Shaping a minibinder for a Sphingobium head-tail connector protein

The starting design is a 76-residue minibinder that lays two helices against its target, the head-tail connector protein of Sphingobium sp. JS3065. All structures and outcomes here come from computer prediction, not from experiment.

Target sequence: MVALITTAEAKTQLGVLSDDQDATIALDAEMATDIVMGYIKKDAAEQEWTAETVPFRIKAAIILVLRALFFSDEGEPLSDAAKALLHRDRDPAVA

Starting design: SNDDEEEVEKMLEIIRRKMRKYMEMLREILRNNPPDDEGARRRIRRIRLKIRRLLRWYRRYMRRYRRLLRRRRRQQ

Here is the predicted structure of the unmutated complex.
Amino acid sequence: MVALITTAEAKTQLGVLSDDQDATIALDAEMATDIVMGYIKKDAAEQEWTAETVPFRIKAAIILVLRALFFSDEGEPLSDAAKALLHRDRDPAVA
Amino acid sequence: SNDDEEEVEKMLEIIRRKMRKYMEMLREILRNNPPDDEGARRRIRRIRLKIRRLLRWYRRYMRRYRRLLRRRRRQQ
């Protein structure tokens, strides 16, 4: 699956200036996207989402998972904060 | 519930796929660089740490998956 965050955007969110980690960051971004999309049970192609059109709450959750994958360590890759962002996108009705 | 099993199965699939991709990246670095190259050694170390963390997560999710399967069998 293609990442819903570009490598350039990912580097900005991680604070990485050098290019020597680009391949690793790209894989972490793909993994973060896969984790989020798996949780909400949606397919990016079916939704017609790209890195440019993905809803902001989905992007924000991907960024949280990406940071966990890149910096951390001890916790779950999909944090409670990320899940909280995603609960609104799993609730189809807003009256 | 079946949703919990599906979530854990999906996570296991994702982890396995990424471990495979990191392993491939590691092999390429080892193949294409002299063993005393400082830049290559730093990249290898970084990737090895990522693989070790992915393996820890995989073991954790696999244990959770087995527990869910045992619970489902008892309910049958």

The binder's first helix follows the target helix from Ala23 to Tyr39, covering Leu27, Met31 and Ile35 and forming salt bridges with Glu30 and Asp34. Its second helix reaches the target's Asp28, Leu69 and the loop around Glu76. Each step changes the working design, the best binder so far.

Step 1. What do phenylalanine in place of Glu7 and tyrosine in place of Lys10 do? In the first helix, Glu7 rests against the target's Tyr39, and Lys10 against its Gly38.

Result: The pair is predicted to boost binding and enters the working design. Phe7 contacts the target's Gly38, Tyr39 and Leu78, while Tyr10 lies over Asp34 and Gly38 and hydrogen-bonds to the Asp34 backbone. Rings probably cover this largely nonpolar patch better than charged side chains, though neither change can be credited alone.

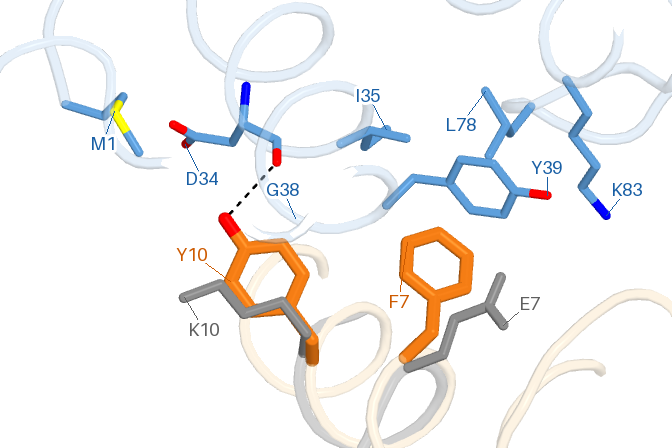
Phenylalanine at 7 and tyrosine at 10 near the target's Asp34, Gly38, Tyr39 and Leu78, with old side chains gray, new ones orange and target residues blue. The close-ups each come from a single predicted structure, whose polar contacts are dashed; a bond that most other predictions lack is treated as absent in the text.

Step 2. What about arginine in place of Glu13, a first-helix residue with no lasting target contact?

Result: The prediction is essentially unchanged, and Glu13 stays. Arginine finds no steady partner either, which may explain why reversing the charge matters little.

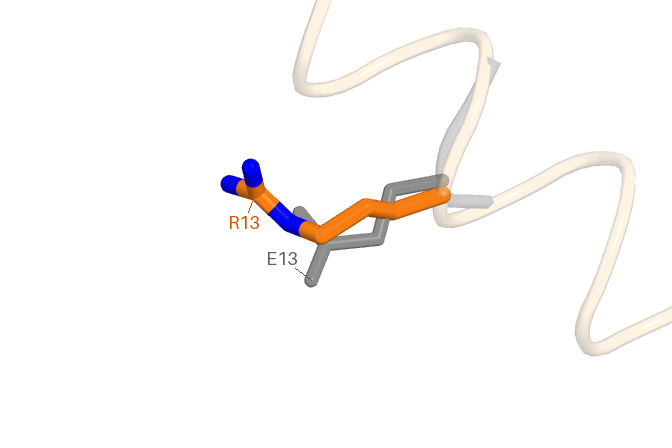
Arginine in place of Glu13, with no target residue near enough to draw.

Step 3. How does leucine in place of Trp57 fare? This second-helix tryptophan lies against the target's Leu69 and Pro77 and hydrogen-bonds to its Gly75 backbone.

Result: The design comes out ahead in the prediction, so Leu57 is kept. It retains only the Pro77 contact, while the binder's Arg53 gains a hydrogen bond to the target's Ala68 backbone. A smaller nonpolar side chain may let the helix settle more comfortably against the loop.

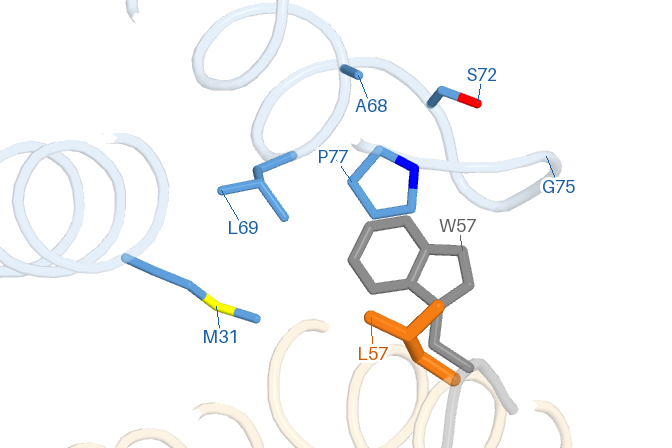
Leucine in place of Trp57, beside the target's Leu69, Gly75 and Pro77.

Step 4. What follows from alanine in place of Tyr22? From the first helix, the tyrosine touches the target's Thr24 and Leu27 and hydrogen-bonds to Asp28 and the Thr24 backbone.

Result: This variant is expected to be a stronger binder and becomes the working design. Ala22 only grazes the target's Leu27, so its own contacts do not explain the gain. Elsewhere, the binder's Arg43 meets the target's Asp20, and Arg53 gains a salt bridge to Asp73 and trades its Ala68 backbone bond for one to Phe70. Removing the ring may allow the second helix to sit better.

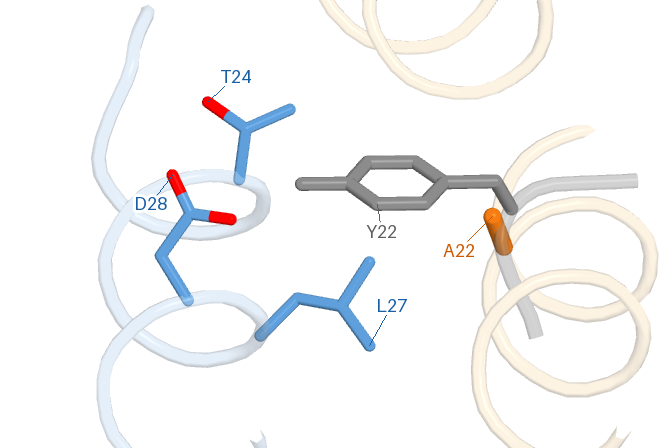
Alanine in place of Tyr22, near the target's Thr24, Leu27 and Asp28.

Step 5. What happens with tyrosine in place of Lys18 and leucine in place of Ile47? Lys18, in the first helix, lies along the target's Leu27 and Met31 and forms salt bridges with Glu30 and Asp34. Ile47, in the second, brushes its Thr24.

Result: The predicted effect is neutral, and neither is kept. Tyr18 covers the same patch, hydrogen-bonding to the target's Asp34 and Glu30 backbone, perhaps an even trade for the salt bridges. Leu47 remains at the fringe.

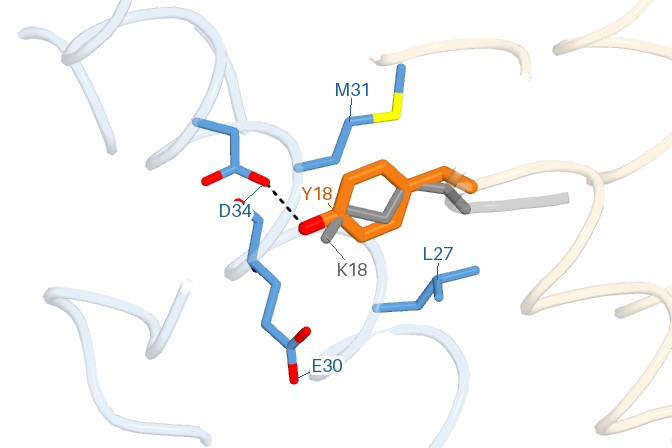
Tyrosine in place of Lys18, with the target's Leu27, Glu30, Met31 and Asp34.

Step 6. And tyrosine in place of Lys18 with lysine in place of Arg64? Lys18 pairs with the target's Glu30 and Asp34, and the second helix's Arg64 with its Glu76.

Result: The design ranks about level in the prediction and is set aside. Tyr18 sits as before, and Lys64 preserves the salt bridge, suggesting that either positive side chain serves.

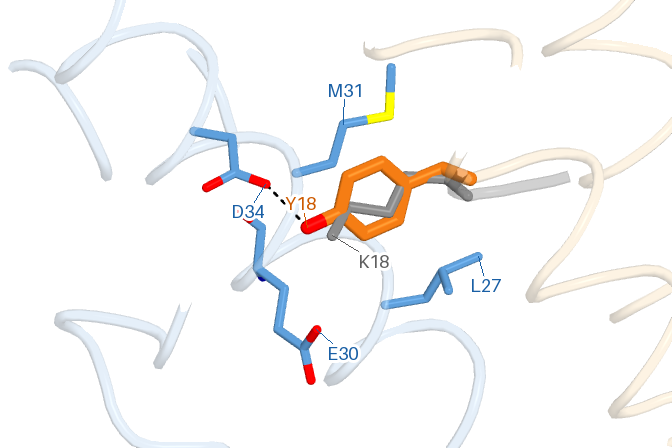
Tyrosine at 18, facing the target's Glu30, Met31 and Asp34.

Step 7. What does tyrosine in place of Lys18 do alone, at the lysine's site beside the target's Glu30 and Asp34?

Result: Predicted binding holds steady, and Lys18 stays. The ring's hydrogen bonds seem to offset the lost salt bridges. As in every Tyr18 variant so far, the binder's position 14 loses touch with the target's Ile35, another possible cost.

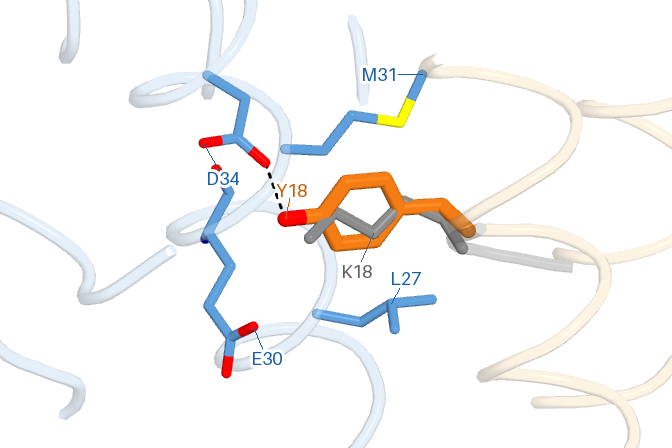
Tyrosine in place of Lys18 alone, against the target's Leu27, Glu30, Met31 and Asp34.

Step 8. How about serine in place of Arg46, a second-helix residue that forms a salt bridge with the target's Asp20 and touches its Gln21?

Result: No clear shift is predicted, so Arg46 remains. Ser46 hydrogen-bonds to the target's Thr24, which the binder's Ile47 now contacts more fully, plausibly making up for the salt bridge.

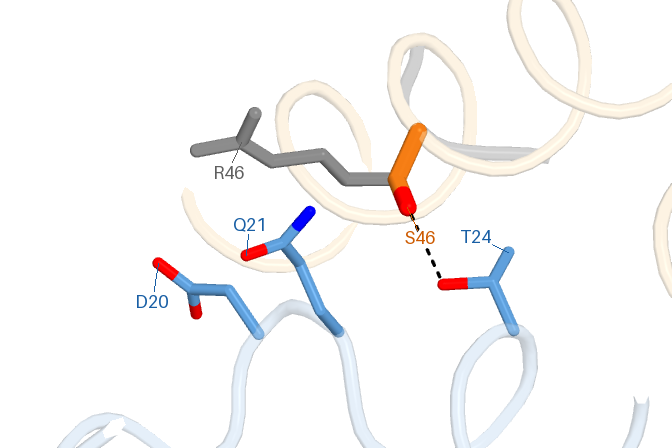
Serine in place of Arg46, near the target's Asp20, Gln21 and Thr24.

Step 9. What comes of arginine in place of Glu6 with tyrosine in place of Lys18? In the first helix, Glu6 pairs with the target's Lys41, and Lys18 with its Glu30 and Asp34.

Result: The prediction is a tie, and the working design stands. Tyr18 repeats its contacts, while Arg6 has no steady partner. The Glu6 salt bridge, at the interface's edge, probably contributes little.

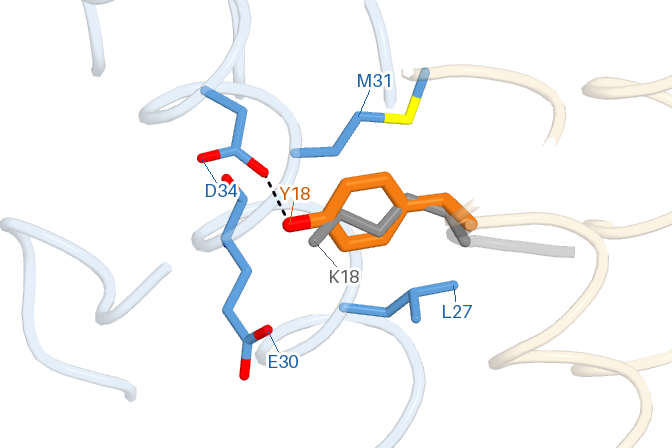
Tyrosine at 18, alongside the target's Leu27, Glu30 and Asp34.

Step 10. Does methionine in place of Arg60 matter? This second-helix arginine touches the target's Glu74 and hydrogen-bonds to its backbone at Asp73 and Gly75.

Result: Expected binding is much the same, and Arg60 is retained. Met60 lies against the target's Gly75 and Glu76, while the binder's Arg53 loses some loop contacts. New packing may compensate for lost hydrogen bonds.

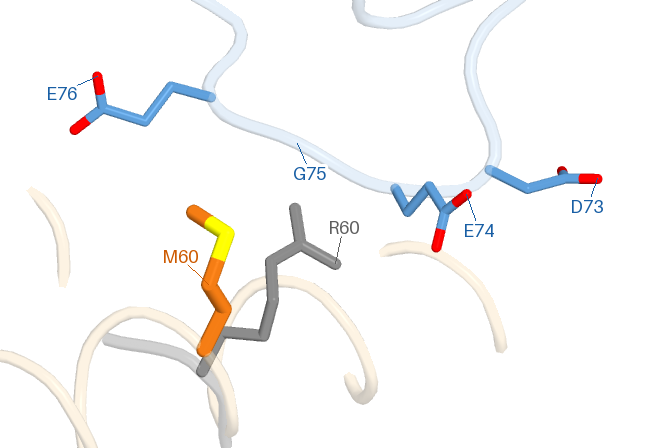
Methionine in place of Arg60, by the target's Asp73, Glu74, Gly75 and Glu76.

Step 11. What about lysine in place of Arg42, which only skims the target's Asp20 from the second helix?

Result: The predicted effect is negligible, and the change is dropped. Lysine keeps both the charge and the glancing contact.

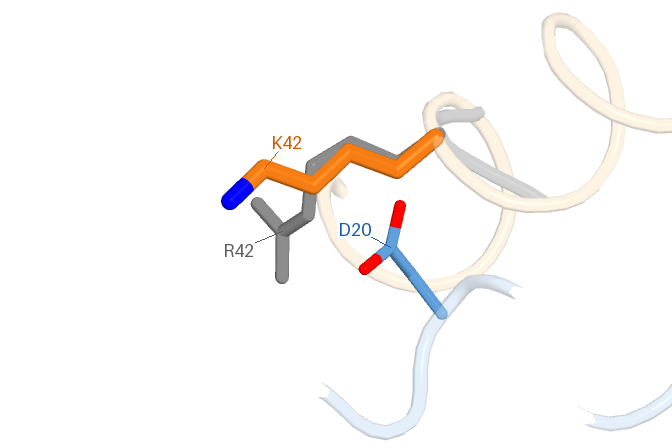
Lysine in place of Arg42, near the target's Asp20.

Step 12. How does alanine in place of Arg70 fare, at a second-helix site with no steady target contact?

Result: It ranks neither better nor worse in the prediction and is not adopted. Alanine is also out of contact, so the interface likely feels little difference.

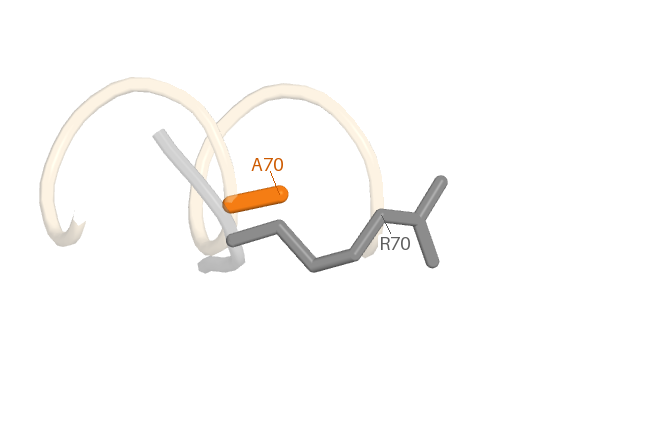
Alanine in place of Arg70, with no target residue close enough to show.

Step 13. What if serine in place of Arg46 accompanies alanine in place of Arg74? Arg46 meets the target's Asp20 and Gln21, while Arg74, near the binder's end, has no lasting partner.

Result: The pair comes out even in the prediction and is left behind. Ser46 again bonds to the target's Thr24, and Ala74 stays clear, apparently adding nothing to the serine's trade.

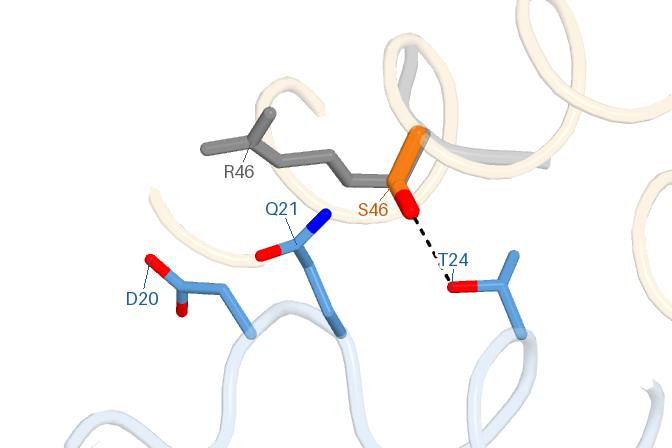
Serine at 46, with the target's Asp20, Gln21 and Thr24.

Step 14. What do valine in place of Ile14 and tyrosine in place of Lys18 do together? Ile14, in the first helix, covers the target's Met31, Asp34 and Ile35, next to Lys18's salt bridges with Glu30 and Asp34.

Result: Predicted binding scarcely moves, so neither carries forward. Tyr18 sits as before, and Val14 reaches the target's Met31 and Asp34 but not Ile35. Isoleucine also loses that contact beside Tyr18, so shortening it may cost little here.

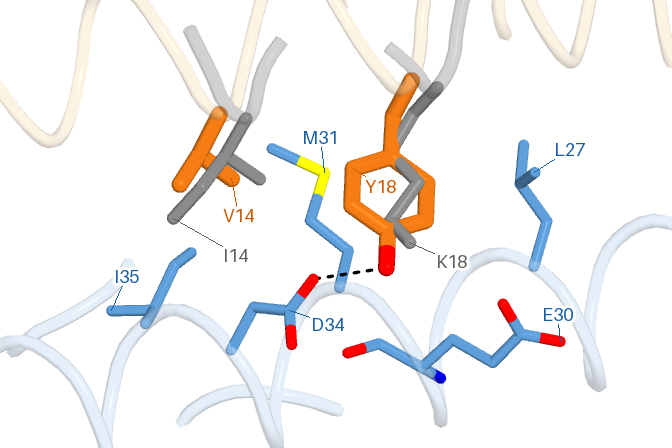
Valine at 14 and tyrosine at 18, with the target's Glu30, Met31, Asp34 and Ile35.

Step 15. And valine in place of Ile47, which lightly touches the target's Thr24?

Result: The prediction shows no real difference, and Ile47 stays. Valine, like leucine earlier, makes only slight contact, probably too little for shape to matter.

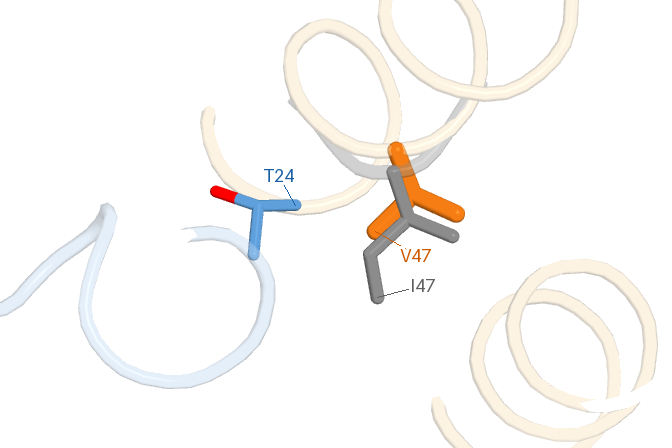
Valine in place of Ile47, near the target's Thr24.

Step 16. What happens with lysine in place of Arg53? From the second helix, the arginine hydrogen-bonds to the target's backbone at Leu69, Phe70 and Ser72 and forms a salt bridge with Asp73.

Result: The variant is expected to bind about equally, and Arg53 stays. Lysine reproduces these contacts, suggesting that a long, positive side chain is what suits the exposed carbonyls at this target helix's end.

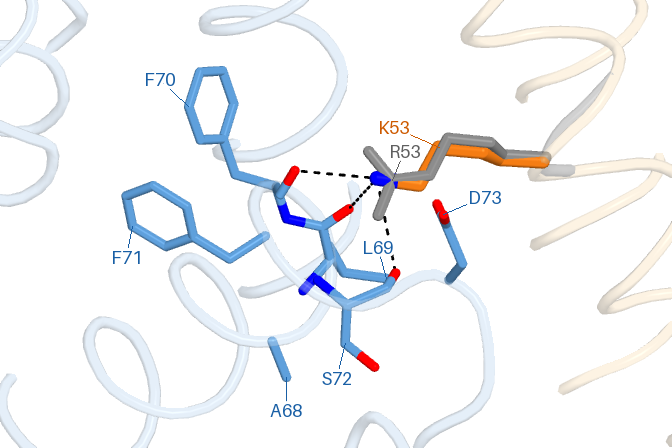
Lysine in place of Arg53, among the target's Leu69, Phe70, Ser72 and Asp73.

The best design overall is the one from step 4, carrying Phe7, Tyr10, Ala22 and Leu57. In the prediction it ranks far better than the start, and its modelled interface is confident.

Final design: SNDDEEFVEYMLEIIRRKMRKAMEMLREILRNNPPDDEGARRRIRRIRLKIRRLLRLYRRYMRRYRRLLRRRRRQQ

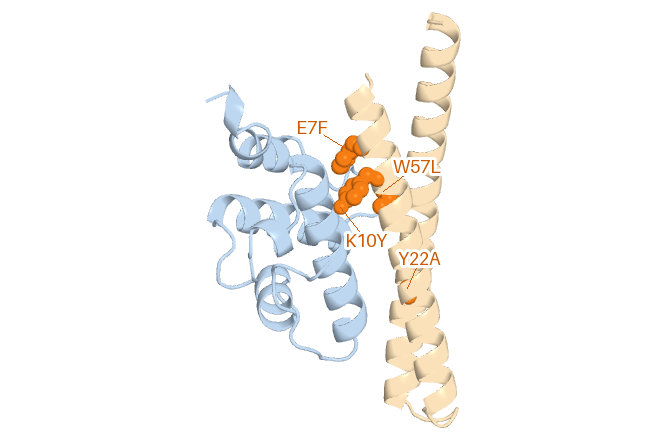
The whole final complex, with the target pale blue, the binder pale orange and side chains that differ from the start as orange spheres.

The predictions favor a binder with aromatic residues at 7 and 10, tested only together, over the target's Gly38, Tyr39 and Leu78. They favor alanine at 22 near the target's Leu27 and leucine at 57 against its Pro77. The binder's Met11, Ile14 and Leu54 supply nonpolar cover for the target's Met31 and Ile35, though Met11 and Leu54 are never varied.

Around this core, positive side chains meet an acidic surface: binder positions 18 and 21 face the target's Glu30, 50 its Asp28, 53 and 56 its Asp73, and 64 its Glu76. Lysine or arginine appears to serve at 53 and 64, while 18, 46 and 60 tolerate uncharged replacements that make other contacts. The predictions argue against the bulky Tyr22 and Trp57, despite their hydrogen bonds, and against keeping the charged pair at 7 and 10. They offer little reason to dwell on peripheral positions such as 13, 42, 47, 70 and 74.